Shaping a nanobody against a DUF4354 family protein

The target is a DUF4354 family protein from Enterobacter kobei, or possibly one domain of it, and the binder is a 122-residue nanobody. The structures and effects described here all come from model predictions, and none has been tested in the lab.

Target sequence: MFYKIIMFVYAALIFPTFASQVDDIAVFAFENSIGSISDNRNEAYVKSFNVTITNLSNEKVDLKGLCLKAFSPDKQSFVLHEADEILLTGSLKGNESLDGQATFVSKNSDVHNASMLKISKSC

Starting nanobody: QVQLVESGGGLVQAGGSLRLSCAASGRTSSIKRMGWFRQAPGKERDIVAAIFWRDGSTYYADSVKGRFTISRDNAKNTVYLQMNSLKPEDTAVYYCNALVPTGRRYVFDGSWGQGTQVTVSS

Structure prediction before any mutation:
């Protein structure tokens, strides 16, 4: 009876190896374009990036449930406006990278200062 | 499946120049992009410059524009980073990276070199 419980505990110990995957995900942002969207009363500013997400570990990583965030040098963060689906739901084997485009938005032009992207568990 | 060897790092005074080299070997015929990245102590690895294989277009981080030049030797599968007007802020380990298609759309095998130290003294 306890041997079966030990076997399930041993299988559960295999699962914890995936828990450190966020720290091993590097995001490289290649500035693509800046712009604005306006109507009669509102203005929004956008910045888009060609994005490379890299799995630096040997373990498979699933991007589903993680969040792509953009930051300026002063640590201000920006809201994701849109992104290629693979950046949001893709998976990476060890040492794989994926490419896509992502666009971020702000009410003022502060998003034009965005220069760094990160993957985060906190949405 | 692509192996990368960096060379050319060292100690240089501010205002000086260095030329980094990255030789690619193995399955190099399908490289999509090569680039230079750097990591200073206590900071995350960040892009410096990249060159795209198909059209030869280049990218530079704002902090290095006008001072650094990425180029490639088509015959040797080698990229270079010419670094001029070096500043103490350029001190970092410089890494070469190459991306090769996997057959899955938008997914690439990535290779990194071991890194080469660049130290710029004031």
């Amino acid at each position: 009876m306890f041997y079966k419980i030990i076997m399930f505990v041993y299988a559960a110990l295999i699962f914890p190896t995936f828990a450190s995957q966020v720290d091993d995900i590097a995001v490289f942002a290649f500035e693509n374009s800046i712009g604005s969207i306006s109507d009669n009363r509102n203005e929004a500013y956008v910045k888009s990036f060609n994005v490379t997400i890299t799995n630096l570990s040997n373990e498979k990583v699933d991007l589903k449930g993680l969040c792509l965030k953009a930051f300026s040098p002063d640590k201000q963060s920006f809201v994701l406006h849109e992104a290629d689906e693979i950046l949001l739901t893709g998976s990476l084997k060890g040492n794989e990278s994926l490419d896509g485009q992502a666009t971020f938005v702000s009410k003022n032009s502060d998003v034009h200062n965005a220069s760094m992207l990160k993957i985060s568990k906190s949405c | 499946q692509v192996q990368l060897v960096e060379s050319g790092g060292g100690l240089v005074q501010a205002g000086g120049s260095l030329r980094l080299s990255c030789a690619a070997s193995g399955r190099t015929s399908s490289i999509k992009r090569m680039g230079w990245f750097r990591q200073a102590p206590g900071k995350e690895r960040d892009i410096v410059a990249a060159i795209f294989w198909r059209d030869g277009s280049t990218y530079y981080a704002d902090s290095v524009k006008g001072r650094f030049t990425i180029s490639r030797d088509n015959a040797k599968n080698t990229v270079y980073l010419q670094m001029n007007s070096l500043k103490p802020e350029d001190t970092a380990v410089y890494y070469c990276n190459a991306l090769v298609p996997t057959g899955r759309r938008y997914v690439f095998d990535g290779s990194w070199g071991q890194g080469t130290q660049v130290t710029v003294s004031s």

Residues are numbered sequentially along each chain, without an antibody numbering scheme. The starting nanobody lays its CDR3 alongside a target strand, where Tyr106, Phe108 and Gly110 form backbone hydrogen bonds with the target's Asp99, Ser97 and Asn95. Its Arg104 adds a salt bridge to target Glu96. Framework residues Phe37, Arg45 and Trp112 gather around target Phe28, while the binder's Arg33, Ile47 and Tyr59 cover target Phe30. Each variant is made from, and compared with, the best design so far, called the incumbent.

1. Y59F/Y106F/V107F, spanning CDR2 and CDR3, ranks far worse than the starting design. The original residues meet target Phe30, Asp99 and Glu96, respectively, but the variant has no reliable docking position. Two hydroxyls are removed and a bulky ring is added at once, so the cause cannot be singled out.

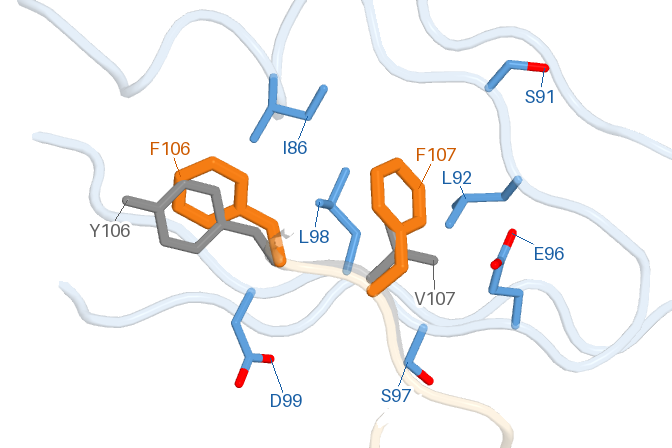
V107F and Y106F near target Glu96, Ser97, Leu98 and Asp99, with old side chains in gray, new ones in orange and target residues in blue. Here and below, any dashes link polar atoms that lie close in one sampled model; a bond that most other predictions lack is treated as absent in the text.

2. R33H, in CDR1, underperforms badly in silico. Arg33 lies against target Phe30 and hydrogen bonds to target Thr52, and with histidine there the model cannot place the binder with confidence. The shorter side chain may be unable to supply those contacts in this background.

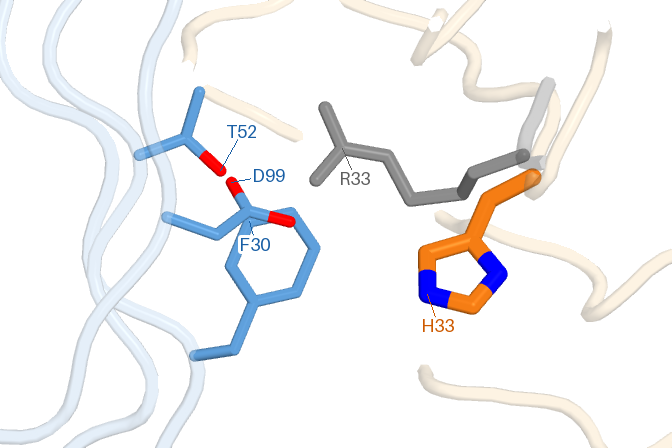
R33H overlaid on the earlier design's pose, with target Phe30, Thr52 and Asp99.

3. R33L/V107S is predicted to bind more weakly. The nanobody docks differently, with Leu33 against target Phe28 and Ser107 lacking the contact valine made with target Glu96. Leucine's side chain cannot hydrogen bond to target Thr52, which may contribute to the shift. The starting design remains the incumbent.

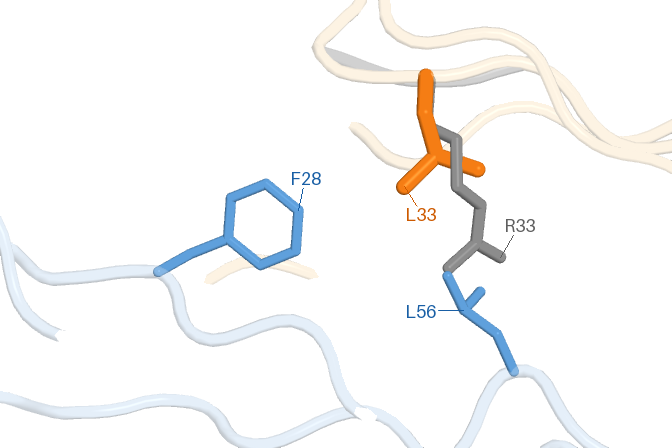
R33L near target Phe28 and Leu56, with the old binder superimposed on the new pose.

4. F52K, in CDR2, ranks better and becomes the incumbent. Phe52 had no consistent contact with the target, whereas Lys52 rests on target Phe30, plausibly because a long, flexible, positively charged chain suits an aromatic face. The surroundings adjust too: binder Ala50 meets target Phe28 as binder Phe37 leaves it, and binder Asp62 is no longer close to the like charge of target Glu31.

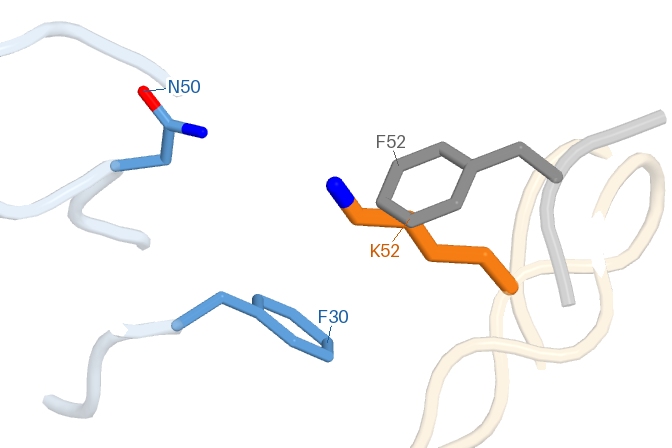
F52K beside target Phe30 and Asn50.

5. R33H/Y106G outperforms the incumbent in silico, and both mutations are kept. His33 gives up arginine's hydrogen bond to target Thr52 and its salt bridge to target Asp99, but nestles against the target's Phe28 as well as Phe30 and Thr52. Binder Lys32 takes over the salt bridge, and Gly106 preserves the backbone bond to target Asp99. Since R33H alone fared poorly, histidine seems to depend on its context, perhaps on Lys52 or on removal of the Tyr106 ring.

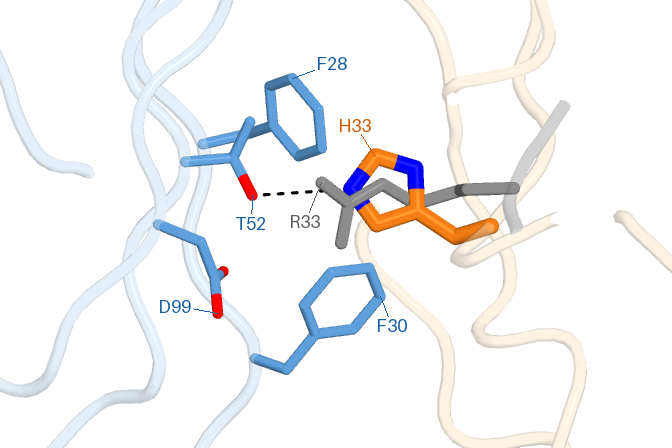
R33H among target Phe28, Phe30, Thr52 and Asp99.

6. A50W/K52V, both in CDR2, is expected to reduce affinity sharply. No convincing complex emerges. Ala50 sits against target Phe28 and Phe30, where tryptophan may be too large, and valine lacks the reach and charge that lysine brings to the latter ring. Either could be responsible.

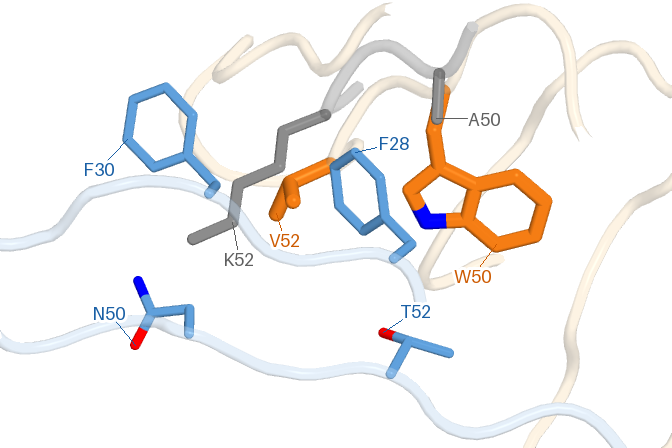
A50W and K52V with target Phe28, Phe30, Asn50 and Thr52.

7. R105P, in CDR3, ranks about the same and is not adopted. Arginine and proline each only graze target Ile86, which suggests that this side chain contributes little to the interface.

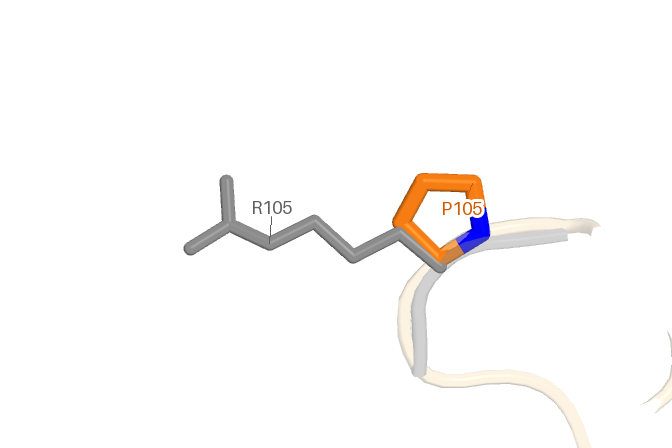
R105P, with no target residue near enough to be drawn.

8. T58N/F108G underperforms in silico. CDR2 position 58 stays at the fringe of target Phe30. Gly108 keeps the backbone bond to target Ser97 but has no ring to lay against target Asp99, and the binder's Gly110 and Trp112 lose hydrogen bonds to target Asn95. A looser CDR3 is a plausible explanation, although the mutations are not tested separately.

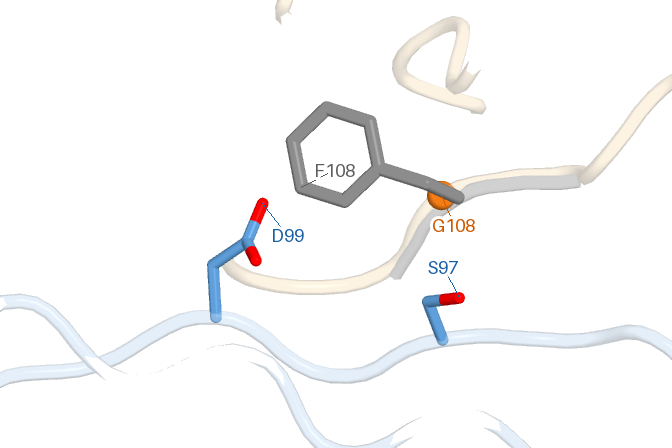
F108G next to target Ser97 and Asp99.

9. K32Y/V100T/D109S is predicted to bind more tightly, and all three mutations carry forward. In CDR1, Tyr32 replaces the salt bridge to target Asp99 with a hydrogen bond and packing. In CDR3, Ser109 removes a negative charge near target Glu96, probably easing repulsion, while position 100 makes no lasting contact before or after. The framework also engages more fully, with Phe37 on target Phe28 and Ile47 on target Ala26 and Val27.

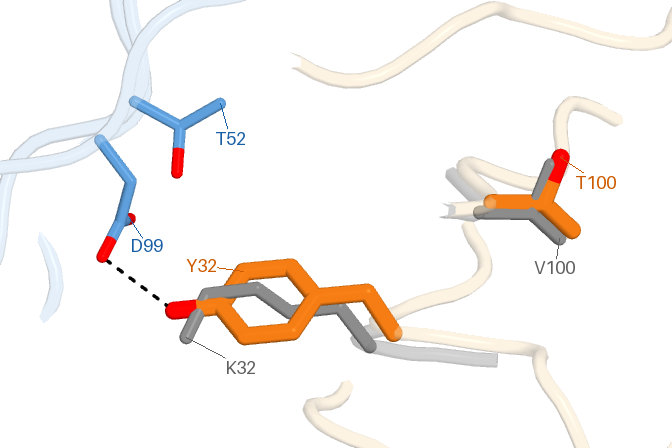
K32Y and V100T, shown with target Thr52 and Asp99.

10. Y32H/T58A/Y59K ranks much worse. His32 only brushes target Asp99, losing tyrosine's hydrogen bond, and Lys59 keeps the target's Ala29 and Phe30 but lets go of Phe28. Position 58 remains peripheral, so the two lost tyrosines are the likelier causes.

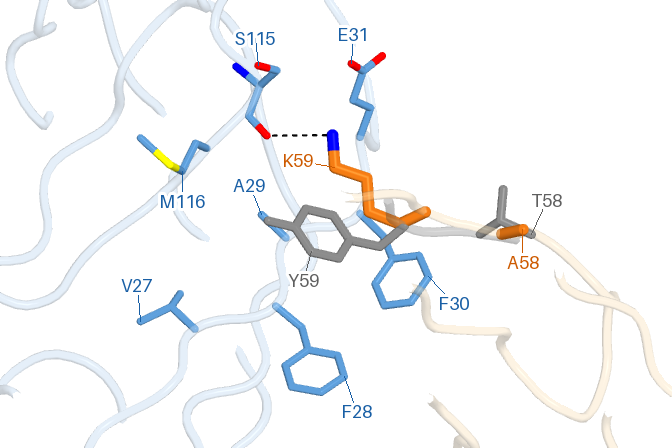
Y59K and T58A by target Phe28, Ala29, Phe30 and Glu31.

11. Y32R/A50F performs on a par with the incumbent in silico and is not kept. Arg32 forms a salt bridge with target Asp99, while Phe50 touches target Phe28 but loses alanine's contact with target Phe30. Binder His33 gains hydrogen bonds to target Thr52 and Asp99, and binder Phe37 comes off target Phe28. The gains and losses may simply cancel.

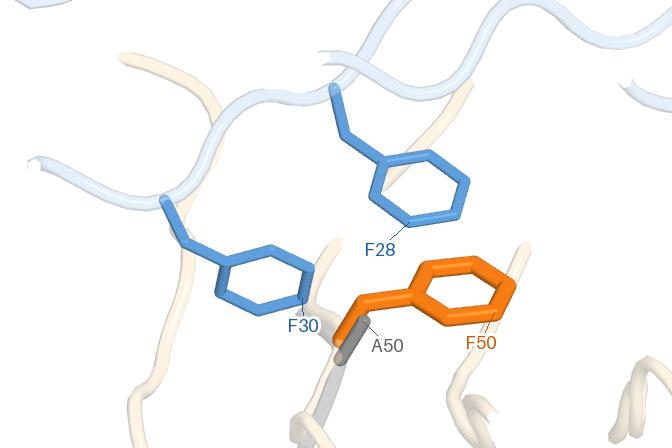
A50F alongside target Phe28 and Phe30.

12. With Y32K/T100V/G106Y, predicted binding is far weaker. The incumbent holds target Asp99 through both Tyr32 and the Gly106 backbone, but this variant has no dependable bound arrangement. Lys32 and Val100 were both present in earlier incumbents, as was Tyr106, though only alongside Arg33. Variant 2 also combined Tyr106 with His33, hinting that this pair is poorly compatible.

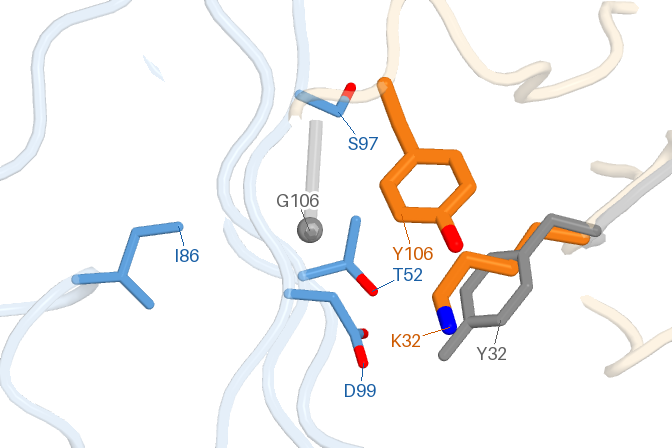
G106Y and Y32K overlaid on the earlier design's pose, near target Thr52, Ile86, Ser97 and Asp99.

13. Y59I/L99F underperforms by a wide margin in silico. Ile59 loses tyrosine's contact with target Ala29, while Phe99 in CDR3 extends beyond the target's Ser97 to its Phe28 and Thr54. Meanwhile binder His33 stops packing against target Phe30 and Thr52, despite gaining a hydrogen bond to the latter, and binder Ala50 also leaves target Phe30. The new ring may win its contacts at its neighbors' expense, though Y59I could matter as much.

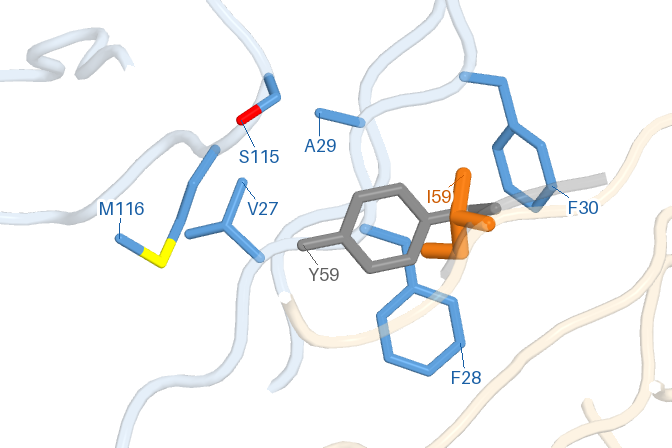
Y59I near target Val27, Phe28, Ala29 and Phe30.

14. Y32N/T58S/G110Q is expected to reduce affinity. Gln110, in CDR3, makes hydrogen bonds to target Asn55, Asn95, Glu96 and Ser97, but glycine's backbone-to-backbone pairing with target Asn95 disappears. Asn32 hardly reaches target Asp99, Ser58 stays marginal, and framework Phe37 and Ile47 lose packing. The added polar contacts apparently do not make up for these losses.

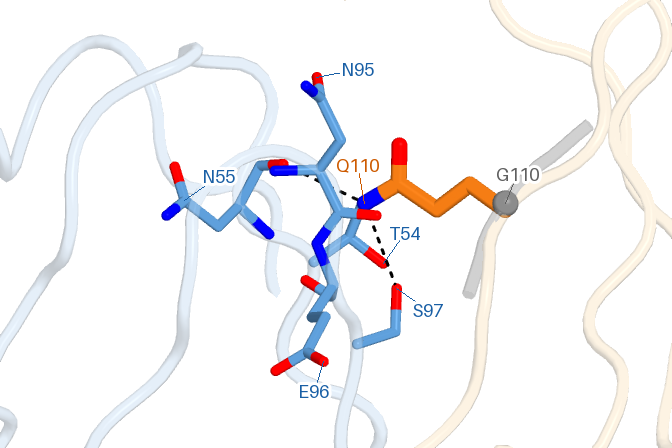
G110Q among target Thr54, Asn55, Asn95, Glu96 and Ser97.

15. G106A leaves the ranking essentially unchanged, so glycine stays. Alanine retains the backbone bond to target Asp99 and adds some packing there. Binder Lys52 gains a salt bridge to the same aspartate, while binder Val107 loses target Leu98. There seems to be room for a methyl group, but no clear benefit.

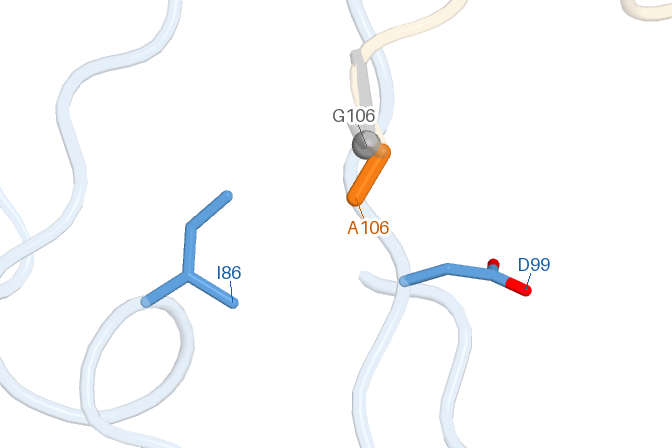
G106A with target Ile86 and Asp99.

16. H33W/K52W ranks far below the incumbent. His33 and Lys52 both lean on target Phe30, and with tryptophans in their place the model finds no trustworthy fit. Two large rings probably overcrowd this shared patch.

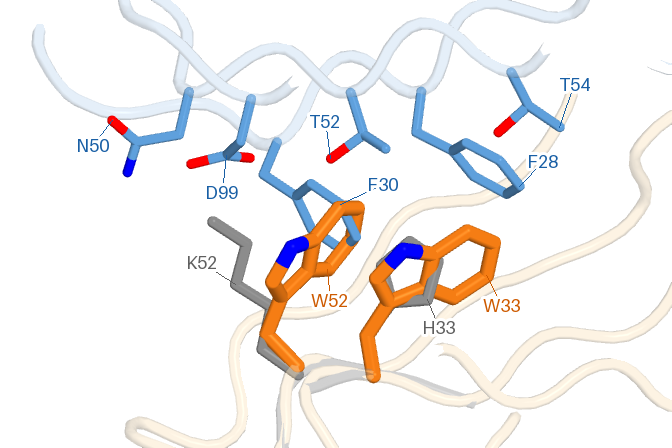
K52W and H33W superimposed on the earlier design's pose, with target Phe28, Phe30, Asn50 and Thr52.

17. Y32K on its own is predicted to bind more weakly. Lysine lies against target Asp99 and forms a salt bridge with it, where tyrosine offered packing and a hydrogen bond. This isolates part of variant 9 and supports a contribution from Tyr32 itself. A rigid ring may fit better than a flexible chain whose charge must shed water to pair up.

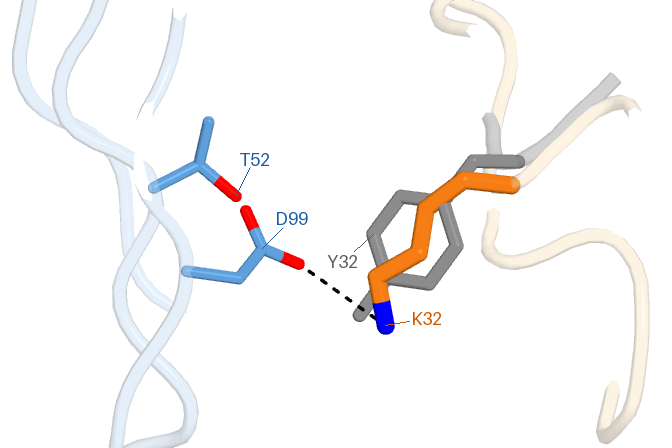
Y32K beside target Thr52 and Asp99.

18. K52L ranks worse. Leucine still contacts target Phe30, but the binder's His33, Phe37 and Ile47 lose their packing against target Thr52, Phe28 and Ala26, respectively. Hydrophobic contact alone seems insufficient here, and lysine's length or charge may help seat the wider interface.

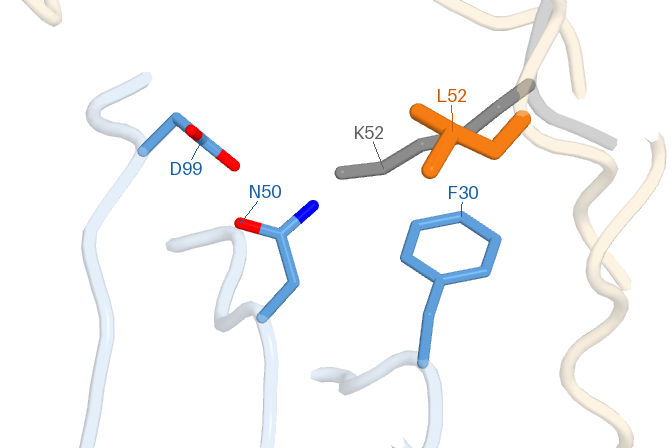
K52L near target Phe30, Asn50 and Asp99.

The best design overall is variant 9, which carries K32Y/R33H/F52K/V100T/Y106G/D109S. It ranks far better than the starting nanobody, and its interface is predicted with confidence.

Final nanobody: QVQLVESGGGLVQAGGSLRLSCAASGRTSSIYHMGWFRQAPGKERDIVAAIKWRDGSTYYADSVKGRFTISRDNAKNTVYLQMNSLKPEDTAVYYCNALTPTGRRGVFSGSWGQGTQVTVSS

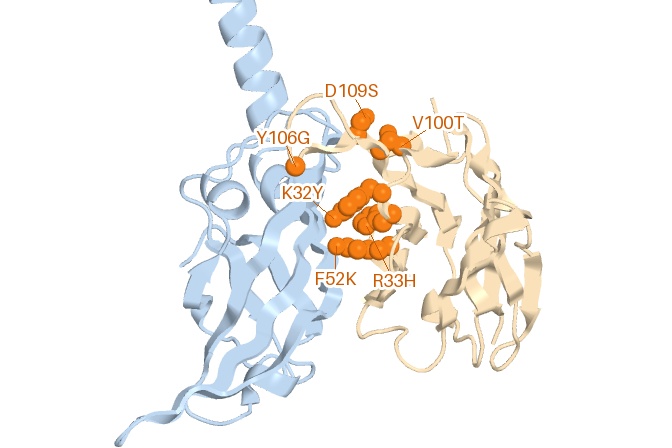
The whole final complex, with the target in pale blue, the binder in pale orange and side chains that differ from the start as orange spheres.

The predictions favor a binder that closely covers the target's Phe28 and Phe30. His33, Ala50 and Tyr59 on the binder each touch both rings, supported by hydrophobic Phe37 and Ile47 in the framework. At binder position 52, long, charged lysine is preferred over phenylalanine or leucine. Histidine at 33 does well only in designs that also have a small residue at 106.

Along the target strand from Asn95 to Asp99, the predictions favor backbone pairing through binder positions 106, 108 and 110, with glycine or alanine at 106 and, on less direct evidence, phenylalanine at 108 and glycine at 110. Target Asp99 is better served by tyrosine than by lysine at binder position 32. Near target Glu96, the best design keeps positive Arg104 and has a neutral serine at 109.

The changes to avoid, as modelled, are bulky substitutions that crowd the two target phenylalanines, a large residue at binder position 106 alongside His33, and shorter polar replacements for binder Tyr32. Every variant that replaces binder Tyr59 also ranks far worse. These warnings come mostly from combined mutations, but together they favor keeping the aromatic patch snugly covered and the CDR3 backbone paired with the target.